The target is barstar (barnase inhibitor) from Flavobacterium croceum.

Target sequence, whose residues carry no prefix: MNKDTIKQALLLNGAKCNTKQELFSYFASKLDFPDYFGNNWDAFEEIINDISYKNVVIFYNLEQCLPNDTENKTILFDILNQYNQDNKIVFYYLNSAF

Starting antibody Fv, with heavy (H:) and light (L:) chains each numbered sequentially: VH: QVQLQQSGAELVKPGASVKLSCKASGYTFTFYNIYWVKQRPGQGLEWIGEIFAWNGFANFNEKFKSKATLTVDKSSSTAYMQLSSLTSEDSAVYYCTRLTSEDYWGQGTLVTVSA VL: DIQMTQSPASLSVSVGETVTITCRASENIDNKLAWYQQKQGKSPQLLVYAASNLADGVPSRFSGSGSGTQYSLKINSLQSEDFGSYYCQHQSLFSVTFGGGTKLEIK

The two are predicted to dock like this:
């Protein structure tokens, strides 16, 4: 990945996602979710799979995302991994800030 | 107590391949990247690549793209690095690590390539 | 790719002395720099992250500083257990770079 791609990337800071509610609010803001977003995993999944971005999405500080919340973190990664398999926009993962 | 336990020393011939392992314990393996680092005798540290354990997505230092292959086995919480077409330049200690603010490194695996 | 130029390559000093090791990045890295210590035959151990934060259990005689492209590790009042090699490290998206290292030897 080159510096031009990184400069155009949408950055998602996992440190802003300490709880499920913070994660939903943060993603809704950063990815411009529609006003009807219901703040639950089913709604989140539907919207994630339906959005279209032309840029790379970088999800960093994963260590701080949903700390000690294995259940919700698993659900999140399942949803984002399915999105990556559909090859619309690739989510890249980084444990710490770069 | 997080641990990264690496496989034992390897003595191999030029042109062969070797597969090194890094078994993780004490944390949720799939939530972290595993990074691989090379150190030749008396030399510095060199990043080889990284792999995200959840989905097996790997990324490499350009220098090592044709040399190294990274995989994971989620059921055994183990990361693997295969080195191909070995030469004397591949003789080194190889480390696995998480590269987080909580510092965890494997003990290293010595690979010796000798005719 | 970002290059990390570390100096000096080696240093011969006595217990009790104060040393400074420097690391220069080829471009601004915005304090995203770590320092590692490696003793002979051992794995590297984190000393400093984010340029100036001491890792857990690291003695206060170690300190990191700098900004932009210039960073330093300072070791006050060297102890016998401080001899070994030191590396700076920067991580950007899918790129990890180590400095060339500094070997700290007993005089």
């Amino acid at each position: 990945m080159n510096k031009d791609t990184i400069k155009q990337a949408l950055l998602l800071n996992g440190a802003k996602c300490n709880t499920k509610q913070e994660l939903f609010s943060y993603f809704a803001s950063k990815l411009d979710f529609p006003d009807y977003f219901g703040n639950n995993w089913d709604a989140f999944e539907e919207i994630i799979n339906d959005i279209s971005y032309k840029n790379v999405v970088i999800f960093y500080n994963l260590e701080q995302c949903l700390p000690n919340d294995t259940e919700n973190k698993t659900i999140l990664f399942d949803i984002l991994n399915q999105y990556n398999q559909d090859n619309k926009i690739v989510f890249y993962y980084l444990n710490s800030a770069f | 107590q997080v641990q990264l336990q690496q496989s034992g020393a390897e003595l191999v011939k030029p042109g062969a391949s070797v597969k090194l392992s890094c078994k993780a314990s004490g944390y949720t393996f799939t939530f972290y990247n595993i990074y691989w680092v090379k150190q030749r005798p008396g030399q510095g540290l060199e990043w080889i690549g990284e792999i995200f354990a959840w989905n097996g997505f790997a990324n490499f230092n350009e220098k090592f793209k044709s040399k190294a292959t990274l995989t994971v086995d989620k059921s055994s919480s183990t990361a693997y690095m295969q080195l191909s077409s070995l030469t004397s330049e591949d003789s080194a200690v190889y480390y696995c690590t998480r590269l987080t603010s909580e510092d965890y490194w494997g003990q290293g695996t010595l690979v010796t390539v000798s005719a | 790719d970002i290059q990390m130029t570390q100096s000096p390559a080696s240093l011969s000093v006595s217990v009790g002395e104060t040393v400074t090791i420097t690391c220069r990045a080829s471009e601004n890295i915005d304090n995203k720099l770590a320092w590692y210590q490696q003793k002979q035959g051992k794995s590297p151990q984190l000393l400093v992250y984010a340029a100036s934060n001491l890792a857990d259990g690291v003695p206060s005689r170690f300190s990191g500083s700098g900004s932009g492209t210039q960073y330093s590790l300072k070791i006050n009042s060297l102890q016998s257990e401080d001899f070994g090699s030191y590396y700076c490290q920067h991580q950007s998206l899918f790129s990890v770079t180590f400095g060339g290292g500094t070997k700290l030897e007993i005089k």

All structures and changes in binding described here are computed predictions, unconfirmed by measurement.

## Candidate 1

L:Lys32 lies against Phe98 and hydrogen-bonds to its backbone. Is L:K32Y deleterious to binding?

No, it is predicted to be neutral, so the starting design remains the parent, the best design so far. The tyrosine contacts Ala97 and Phe98 without that hydrogen bond, while H:Ser101 gains one to Glu63. These changes may cancel out.

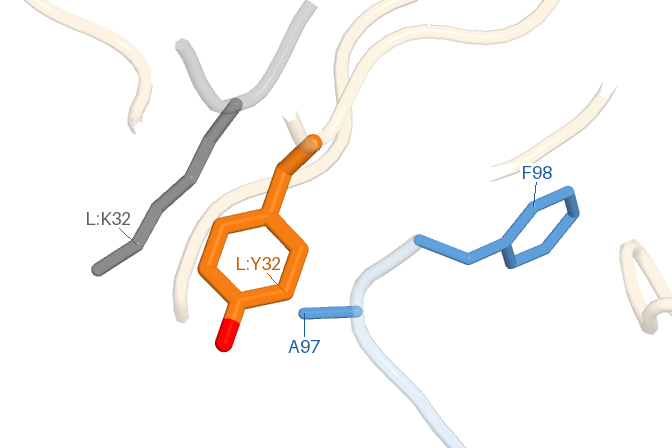
L:K32Y beside Ala97 and Phe98, with the old side chain gray, the new one orange and target residues blue. Dashes in these pictures mark polar contacts in a single prediction; the description keeps to bonds found in a majority of the models.

## Candidate 2

H:Tyr32 grazes Glu63 and Asn95, H:Tyr35 grazes Leu94 and Asn95, and H:Glu50 just reaches Leu94. Does the variant with H:Y32R, H:Y35R and H:E50K bind more tightly than the parent?

No, far less tightly by prediction, and it is dropped. No reliable complex emerges to inspect, but three new positive charges may be hard to accommodate together.

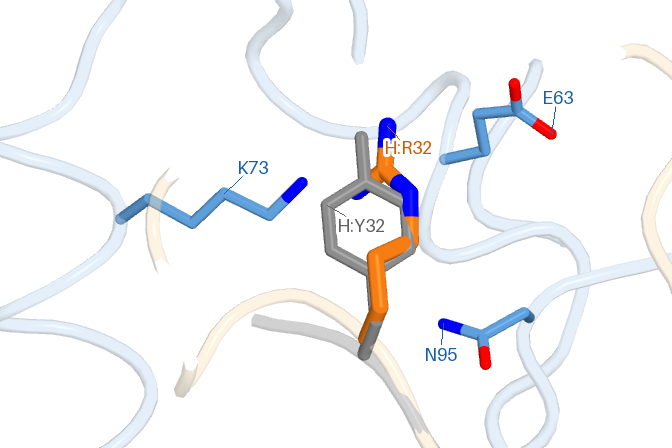
H:Y32R overlaid on the parent's pose, near Glu63, Lys73 and Asn95.

## Candidate 3

H:Phe52 nestles against Leu62, Phe77 and Tyr93, and L:Phe94 against Met1 and Tyr92. Is binding diminished with H:F52W and L:F94M?

Yes, predicted binding is greatly diminished, and the parent stays. The variant cannot be placed on the target with confidence. Tryptophan may be too bulky, or methionine a poor substitute for a ring.

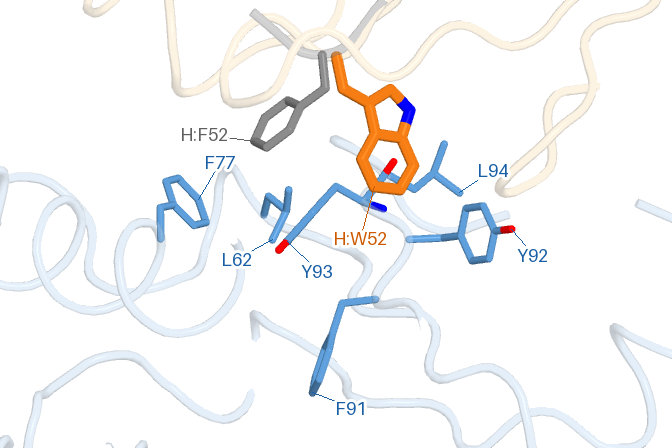
H:F52W overlaid on the parent's pose, near Leu62, Phe77 and Tyr93.

## Candidate 4

H:Tyr32 brushes Glu63 and Asn95, and L:Ser92 brushes Phe98. What outcome would you predict for complex formation with H:Y32F and L:S92R?

It is predicted to be disfavoured, and neither mutation is kept. The phenylalanine settles against Glu63 and Asn95, the arginine finds no lasting partner, and H:Arg98 and H:Ser101 gain hydrogen bonds to Asn95 and Glu63, respectively. These contacts do not explain the decline.

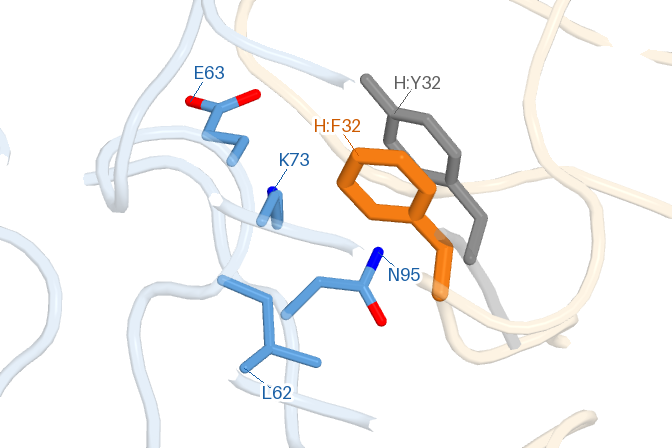
H:Y32F with Leu62, Glu63, Lys73 and Asn95.

## Candidate 5

H:Trp54 covers the helical residues Thr74, Phe77, Asp78 and Asn81, while L:Leu93 meets Ile58 on a strand. Are H:W54F and L:L93F deleterious to binding?

No; together they are predicted to be advantageous, and this becomes the parent. H:Phe54 gives up only Thr74, while L:Phe93 reaches Ile6, Leu11, Ile58, Tyr60 and Leu94. Fuller coverage of this hydrophobic patch is a plausible cause, although neither mutation is tested alone.

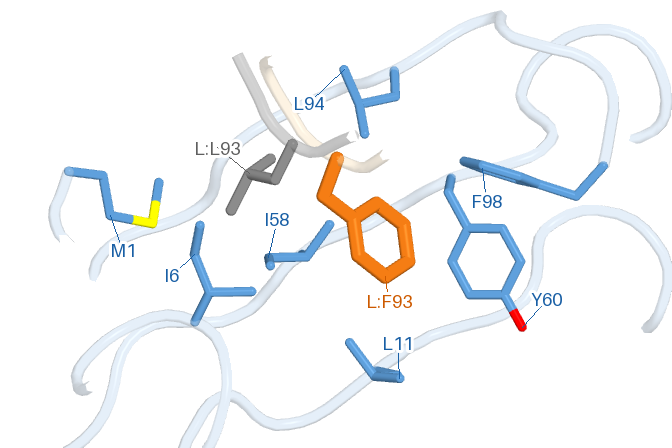
L:L93F with Ile6, Leu11, Ile58, Tyr60 and Leu94.

## Candidate 6

H:Phe31 lies along Thr70, Lys73, Thr74 and Phe77, and its backbone hydrogen-bonds to Asn95. L:Ser92 has no stable contact, and L:Phe93 covers the Ile58 patch. Do H:F31L, L:S92L and L:F93M make binding tighter than the parent's?

No, modelled binding is less tight, and the parent stays. H:Leu31 retains only Lys73 and Phe77, L:Leu92 skims Leu94, and L:Met93 loses Ile6 and Leu94. The aliphatic replacements probably cover less surface than the rings.

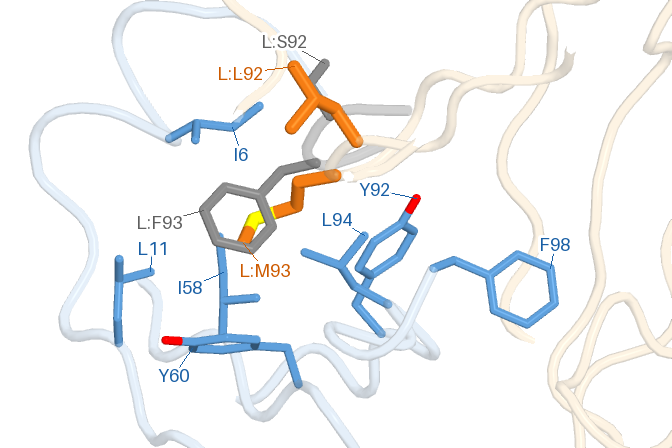
L:F93M and L:S92L with Leu11, Ile58, Tyr60 and Leu94.

## Candidate 7

H:Phe52 contacts Leu62, Phe77 and Tyr93, H:Ser101 grazes Glu63, and L:Phe93 spans the Ile58 patch. Is binding diminished with H:F52M, H:S101T and L:F93L?

Yes, sharply so in the prediction, and all three are discarded. H:Met52 shifts to Tyr92, L:Leu93 holds only Leu94, and H:Phe57 adds Met1 and Val90. H:Thr101 hydrogen-bonds to Glu63, apparently too little to offset the lost aromatic packing.

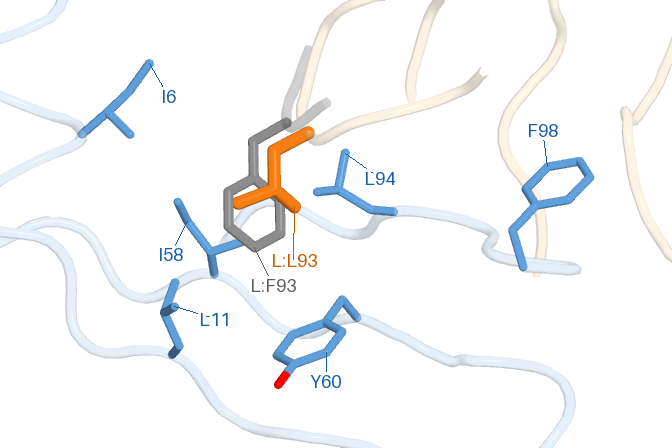
L:F93L with Ile6, Leu11, Ile58, Tyr60 and Leu94.

## Candidate 8

H:Tyr35 skims Leu94 and Ser96, H:Phe52 sits against Leu62, Phe77 and Tyr93, and L:Ser92 lacks a steady partner. How would H:Y35K, H:F52Y and L:S92D affect complex formation?

It is predicted to be disfavoured, so the parent stays. Each new residue makes only glancing contact: H:Lys35 with Tyr93, H:Tyr52 with Phe77 and Phe91, and L:Asp92 with Leu94 and Phe98. L:Glu27 gains a salt bridge to Lys3, but the added hydroxyl and charges may suit these largely nonpolar surroundings poorly.

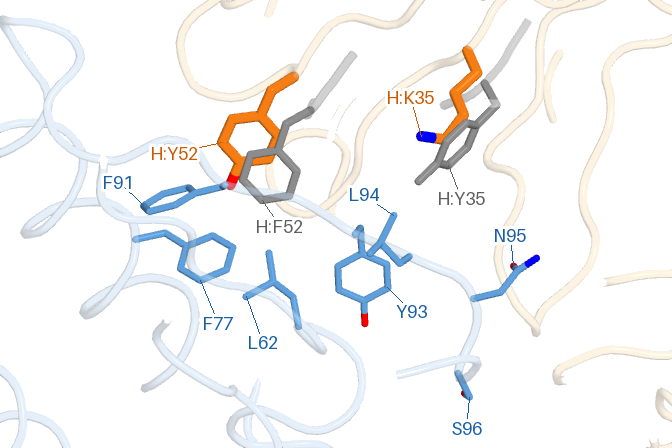
H:F52Y and H:Y35K with Leu62, Phe77, Phe91, Tyr93 and Leu94.

## Candidate 9

H:Phe31 rests on Thr70, Lys73, Thr74 and Phe77, with a backbone hydrogen bond to Asn95. Is H:F31I deleterious to binding?

Yes, it is predicted to be severely deleterious and is rejected. No dependable pose is found. This lone mutation suggests that hydrophobicity is not enough here: a flat ring probably fits the helix in a way that branched isoleucine cannot.

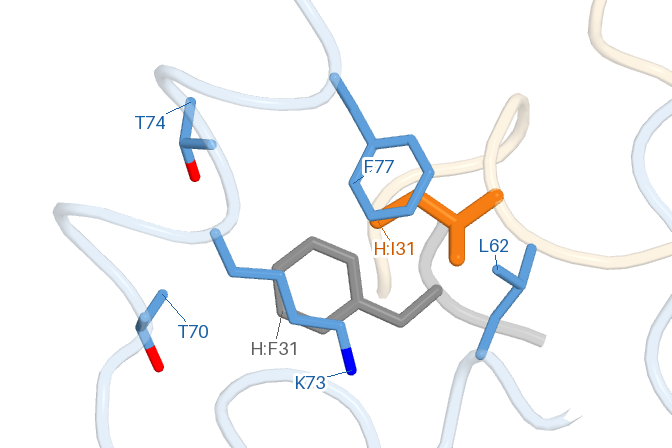
H:F31I with Thr70, Lys73, Thr74 and Phe77.

## Candidate 10

L:Phe93 touches Ile6, Leu11, Ile58, Tyr60 and Leu94. Does the L:F93D variant bind more tightly than the parent?

No, it is expected to bind less tightly and is set aside. Aspartate keeps only Ile6, though H:Asn33 gains a backbone hydrogen bond to Asn95. A short, charged side chain probably leaves the patch uncovered and is costly to strip of water.

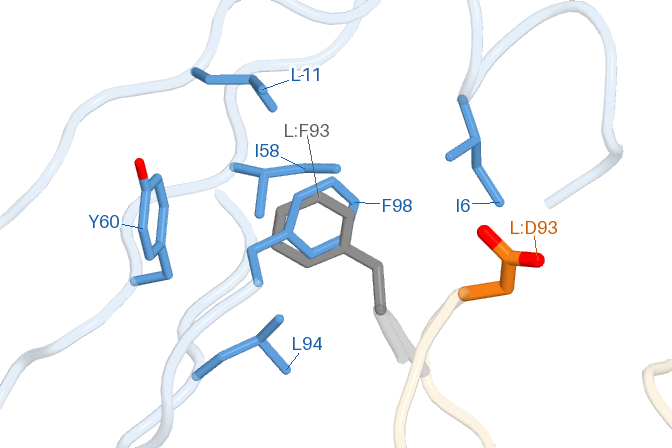
L:F93D with Ile6, Leu11, Ile58, Tyr60 and Leu94.

## Candidate 11

H:Thr100, in the third heavy-chain binding loop, presses against Glu63. Is binding diminished in the H:T100G variant?

No; predicted binding is enhanced, and this becomes the parent. Glycine only brushes Ser96 and Ala97, and H:Phe54 loses Asn81, so the contacts do not account for the gain. Glycine's backbone freedom may let the loop sit with less strain.

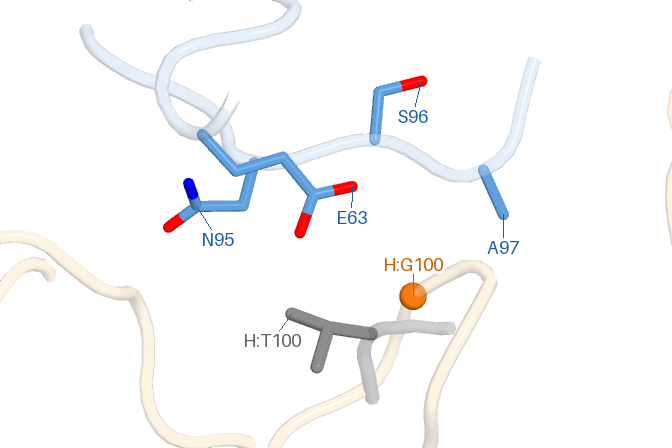
H:T100G with Glu63, Asn95, Ser96 and Ala97.

## Candidate 12

H:Asn59 just reaches Met1. What do you predict H:N59F does to complex formation?

It is predicted to leave complex formation essentially unaffected, and the parent stays. The ring lies against Met1 and Tyr92, and hydrogen bonds appear from the H:Phe31 backbone to Asn95, H:Asn55 to Asn81 and H:Ser101 to Glu63. Extra contacts need not bring an advantage.

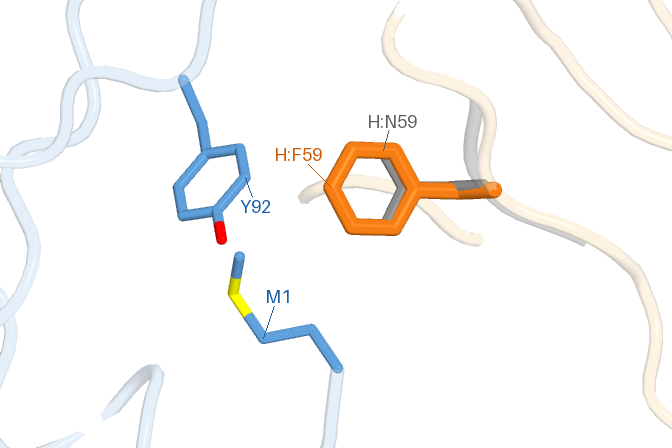
H:N59F with Met1 and Tyr92.

## Candidate 13

H:Tyr32 now leans on Glu63, and H:Phe52 on Leu62, Phe77 and Tyr93. Are H:Y32F and H:F52I deleterious to binding?

Yes, strongly so by prediction, and both are dropped. H:Phe32 contacts Glu63 and Tyr93, H:Ile52 meets only Phe91, and H:Phe54 trades Asp78 for Asn81. Vacating the site that H:Phe52 fills is a likely cause, though it is not isolated.

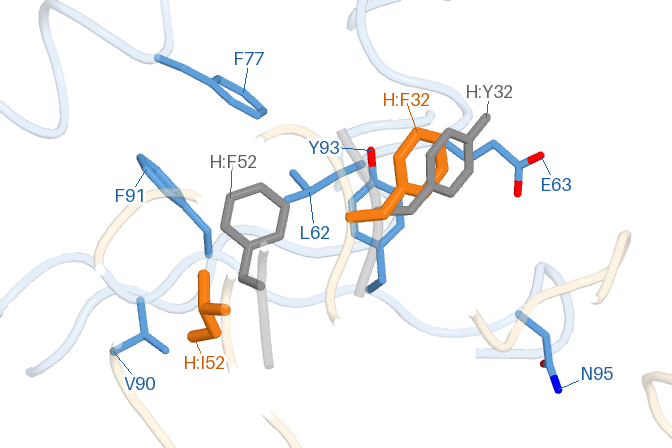
H:F52I and H:Y32F with Leu62, Glu63, Phe77, Phe91 and Tyr93.

## Candidate 14

H:Phe31 contacts Thr70, Lys73 and Phe77, H:Tyr32 contacts Glu63, and L:Glu27 forms a salt bridge with Lys3. Does the variant with H:F31M, H:Y32F and L:E27D bind more tightly than the parent?

No, far less tightly as modelled, and the parent stays. The binder shifts: H:Met31 meets Phe77, Asn81 and Tyr93, H:Phe32 meets Asn95, and the shorter L:Asp27 loses the salt bridge. H:Phe52 and H:Phe54 both leave Phe77, suggesting that the mutations unsettle the whole aromatic cluster.

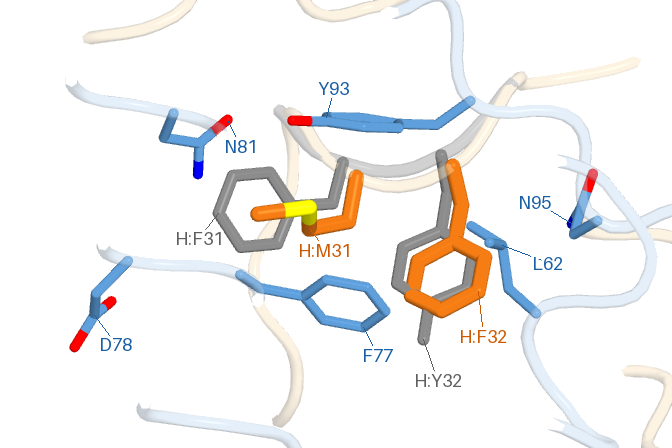
H:F31M and H:Y32F near Phe77, Asn81, Tyr93 and Asn95, with the parent overlaid on the new pose.

## Candidate 15

H:Asn59 grazes Met1, H:Leu99 has no persistent contact, and L:Ser92 grazes Phe98. Is binding diminished with H:N59F, H:L99M and L:S92Y?

No; predicted binding is greatly enhanced, and all three enter the parent. H:Phe59 rests on Met1 and Tyr92, L:Tyr92 brushes Ile6, and both the H:Met99 backbone and H:Asn33 hydrogen-bond to Asn95. H:Tyr32 adds Leu62 and H:Phe54 regains Asn81, while L:Phe93 loses Tyr60 and Leu94. Since H:N59F alone is neutral, the gain seems to need at least one of the other mutations, perhaps through better bonding around Asn95.

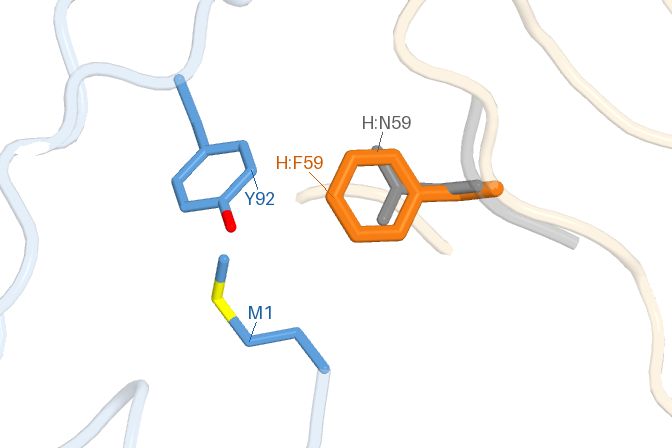
H:N59F beside Met1 and Tyr92.

## Candidate 16

L:Phe93 now touches Ile6, Ile58 and Phe98. What outcome do you expect for complex formation with L:F93Y?

It is predicted to be about unchanged, so phenylalanine stays. Tyrosine keeps the same partners, suggesting that the ring does the work and the hydroxyl is tolerated.

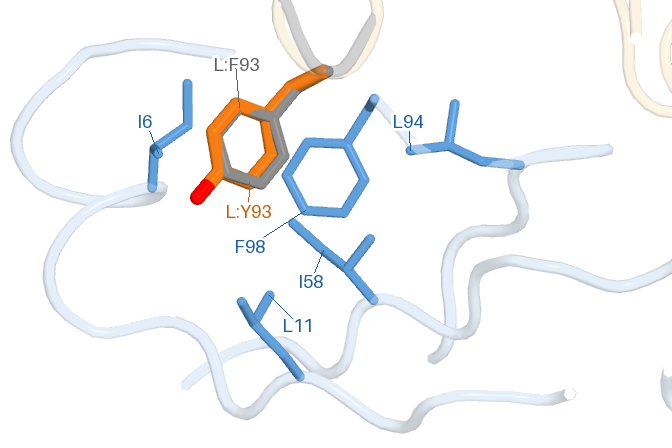
L:F93Y with Ile6, Ile58 and Phe98.

## Candidate 17

H:Phe31 lies on Thr70, Lys73, Thr74 and Phe77, and the H:Glu102 backbone hydrogen-bonds to Glu63. L:Phe94 contacts Met1, Ile58, Tyr92, Tyr93 and Leu94. Are H:F31L, H:E102R and L:F94G deleterious to binding?

Yes, the computed loss is large, and none is kept. H:Leu31 loses Thr74, H:Arg102 hardly reaches Glu63 despite its opposite charge, and L:Gly94 makes no lasting contact. The pose moves, and H:Asn33 and H:Met99 lose hydrogen bonds to Asn95. Removing two rings may deprive both chains of an anchor.

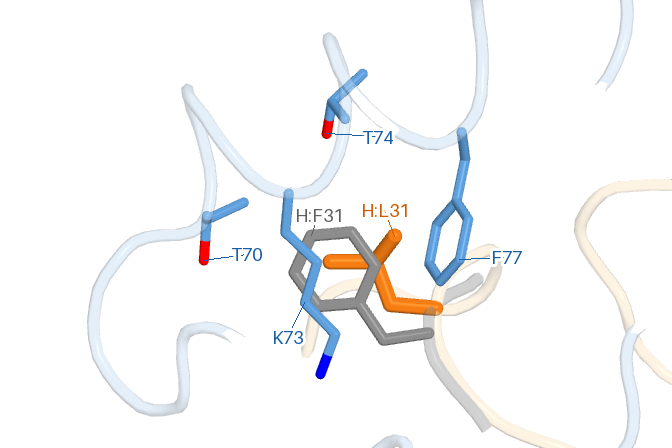
H:F31L with Thr70, Lys73, Thr74 and Phe77.

## Candidate 18

H:Ser101 hydrogen-bonds to Glu63 through both backbone and side chain. Does the H:S101Y variant bind more tightly than the parent?

No, about as tightly by prediction, and serine stays. Tyrosine keeps the backbone bond, rests on Glu63 and Ser96, and hydrogen-bonds to the Ala97 backbone, while H:Arg98 gains a salt bridge to Glu63. These gains may simply offset the lost side-chain bond.

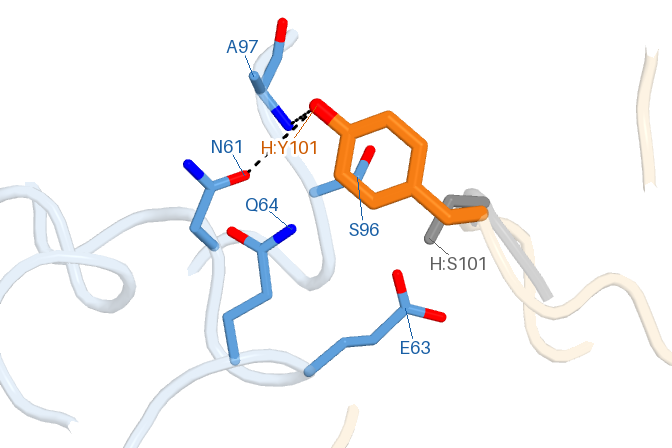
H:S101Y with Glu63, Ser96 and Ala97.

## What this target wants from a binder

Candidate 15 is the best design overall, predicted to bind far better than the start. It carries H:W54F, H:N59F, H:L99M, H:T100G, L:S92Y and L:L93F.

Its sequence: VH: QVQLQQSGAELVKPGASVKLSCKASGYTFTFYNIYWVKQRPGQGLEWIGEIFAFNGFAFFNEKFKSKATLTVDKSSSTAYMQLSSLTSEDSAVYYCTRMGSEDYWGQGTLVTVSA VL: DIQMTQSPASLSVSVGETVTITCRASENIDNKLAWYQQKQGKSPQLLVYAASNLADGVPSRFSGSGSGTQYSLKINSLQSEDFGSYYCQHQYFFSVTFGGGTKLEIK

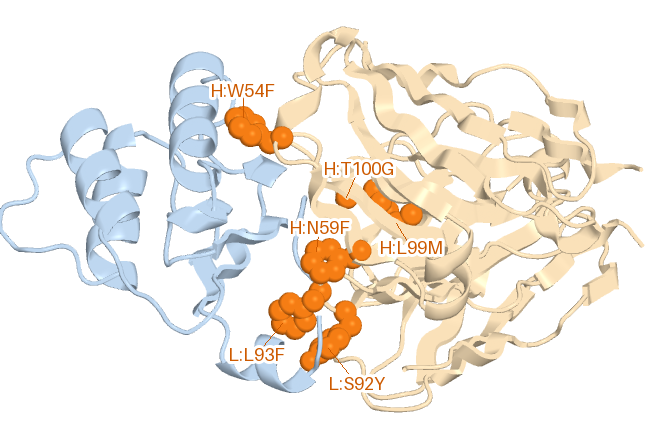
The final complex, with the target pale blue, the binder pale orange and side chains that differ from the start as orange spheres.

The predictions favour aromatic rings on two target surfaces. Around the helix bearing Phe77 sit H:Phe31, H:Phe52 and H:Phe54. The case for phenylalanine is clearest at H:31, where isoleucine alone is very costly. Every replacement of H:Phe52 also fares worse, though always alongside other mutations.

On the surface around Met1, Ile6, Ile58 and Tyr92, the packing comes from L:Phe93, L:Phe94, H:Phe57 and H:Phe59. Phenylalanine and tyrosine serve about equally at L:93, while the case for a ring at L:94 rests on combined mutations.

Among polar contacts, the favoured design hydrogen-bonds to Asn95 through H:Asn33 and the H:Met99 backbone, to Glu63 through H:Ser101 and the H:Glu102 backbone, and to Asn81 through H:Asn55. Glycine is preferred to threonine at H:100.

The predictions argue against exchanging the central rings for aliphatic side chains, placing aspartate on the Ile58 patch, or introducing positive charges together at H:32, H:35 and H:50.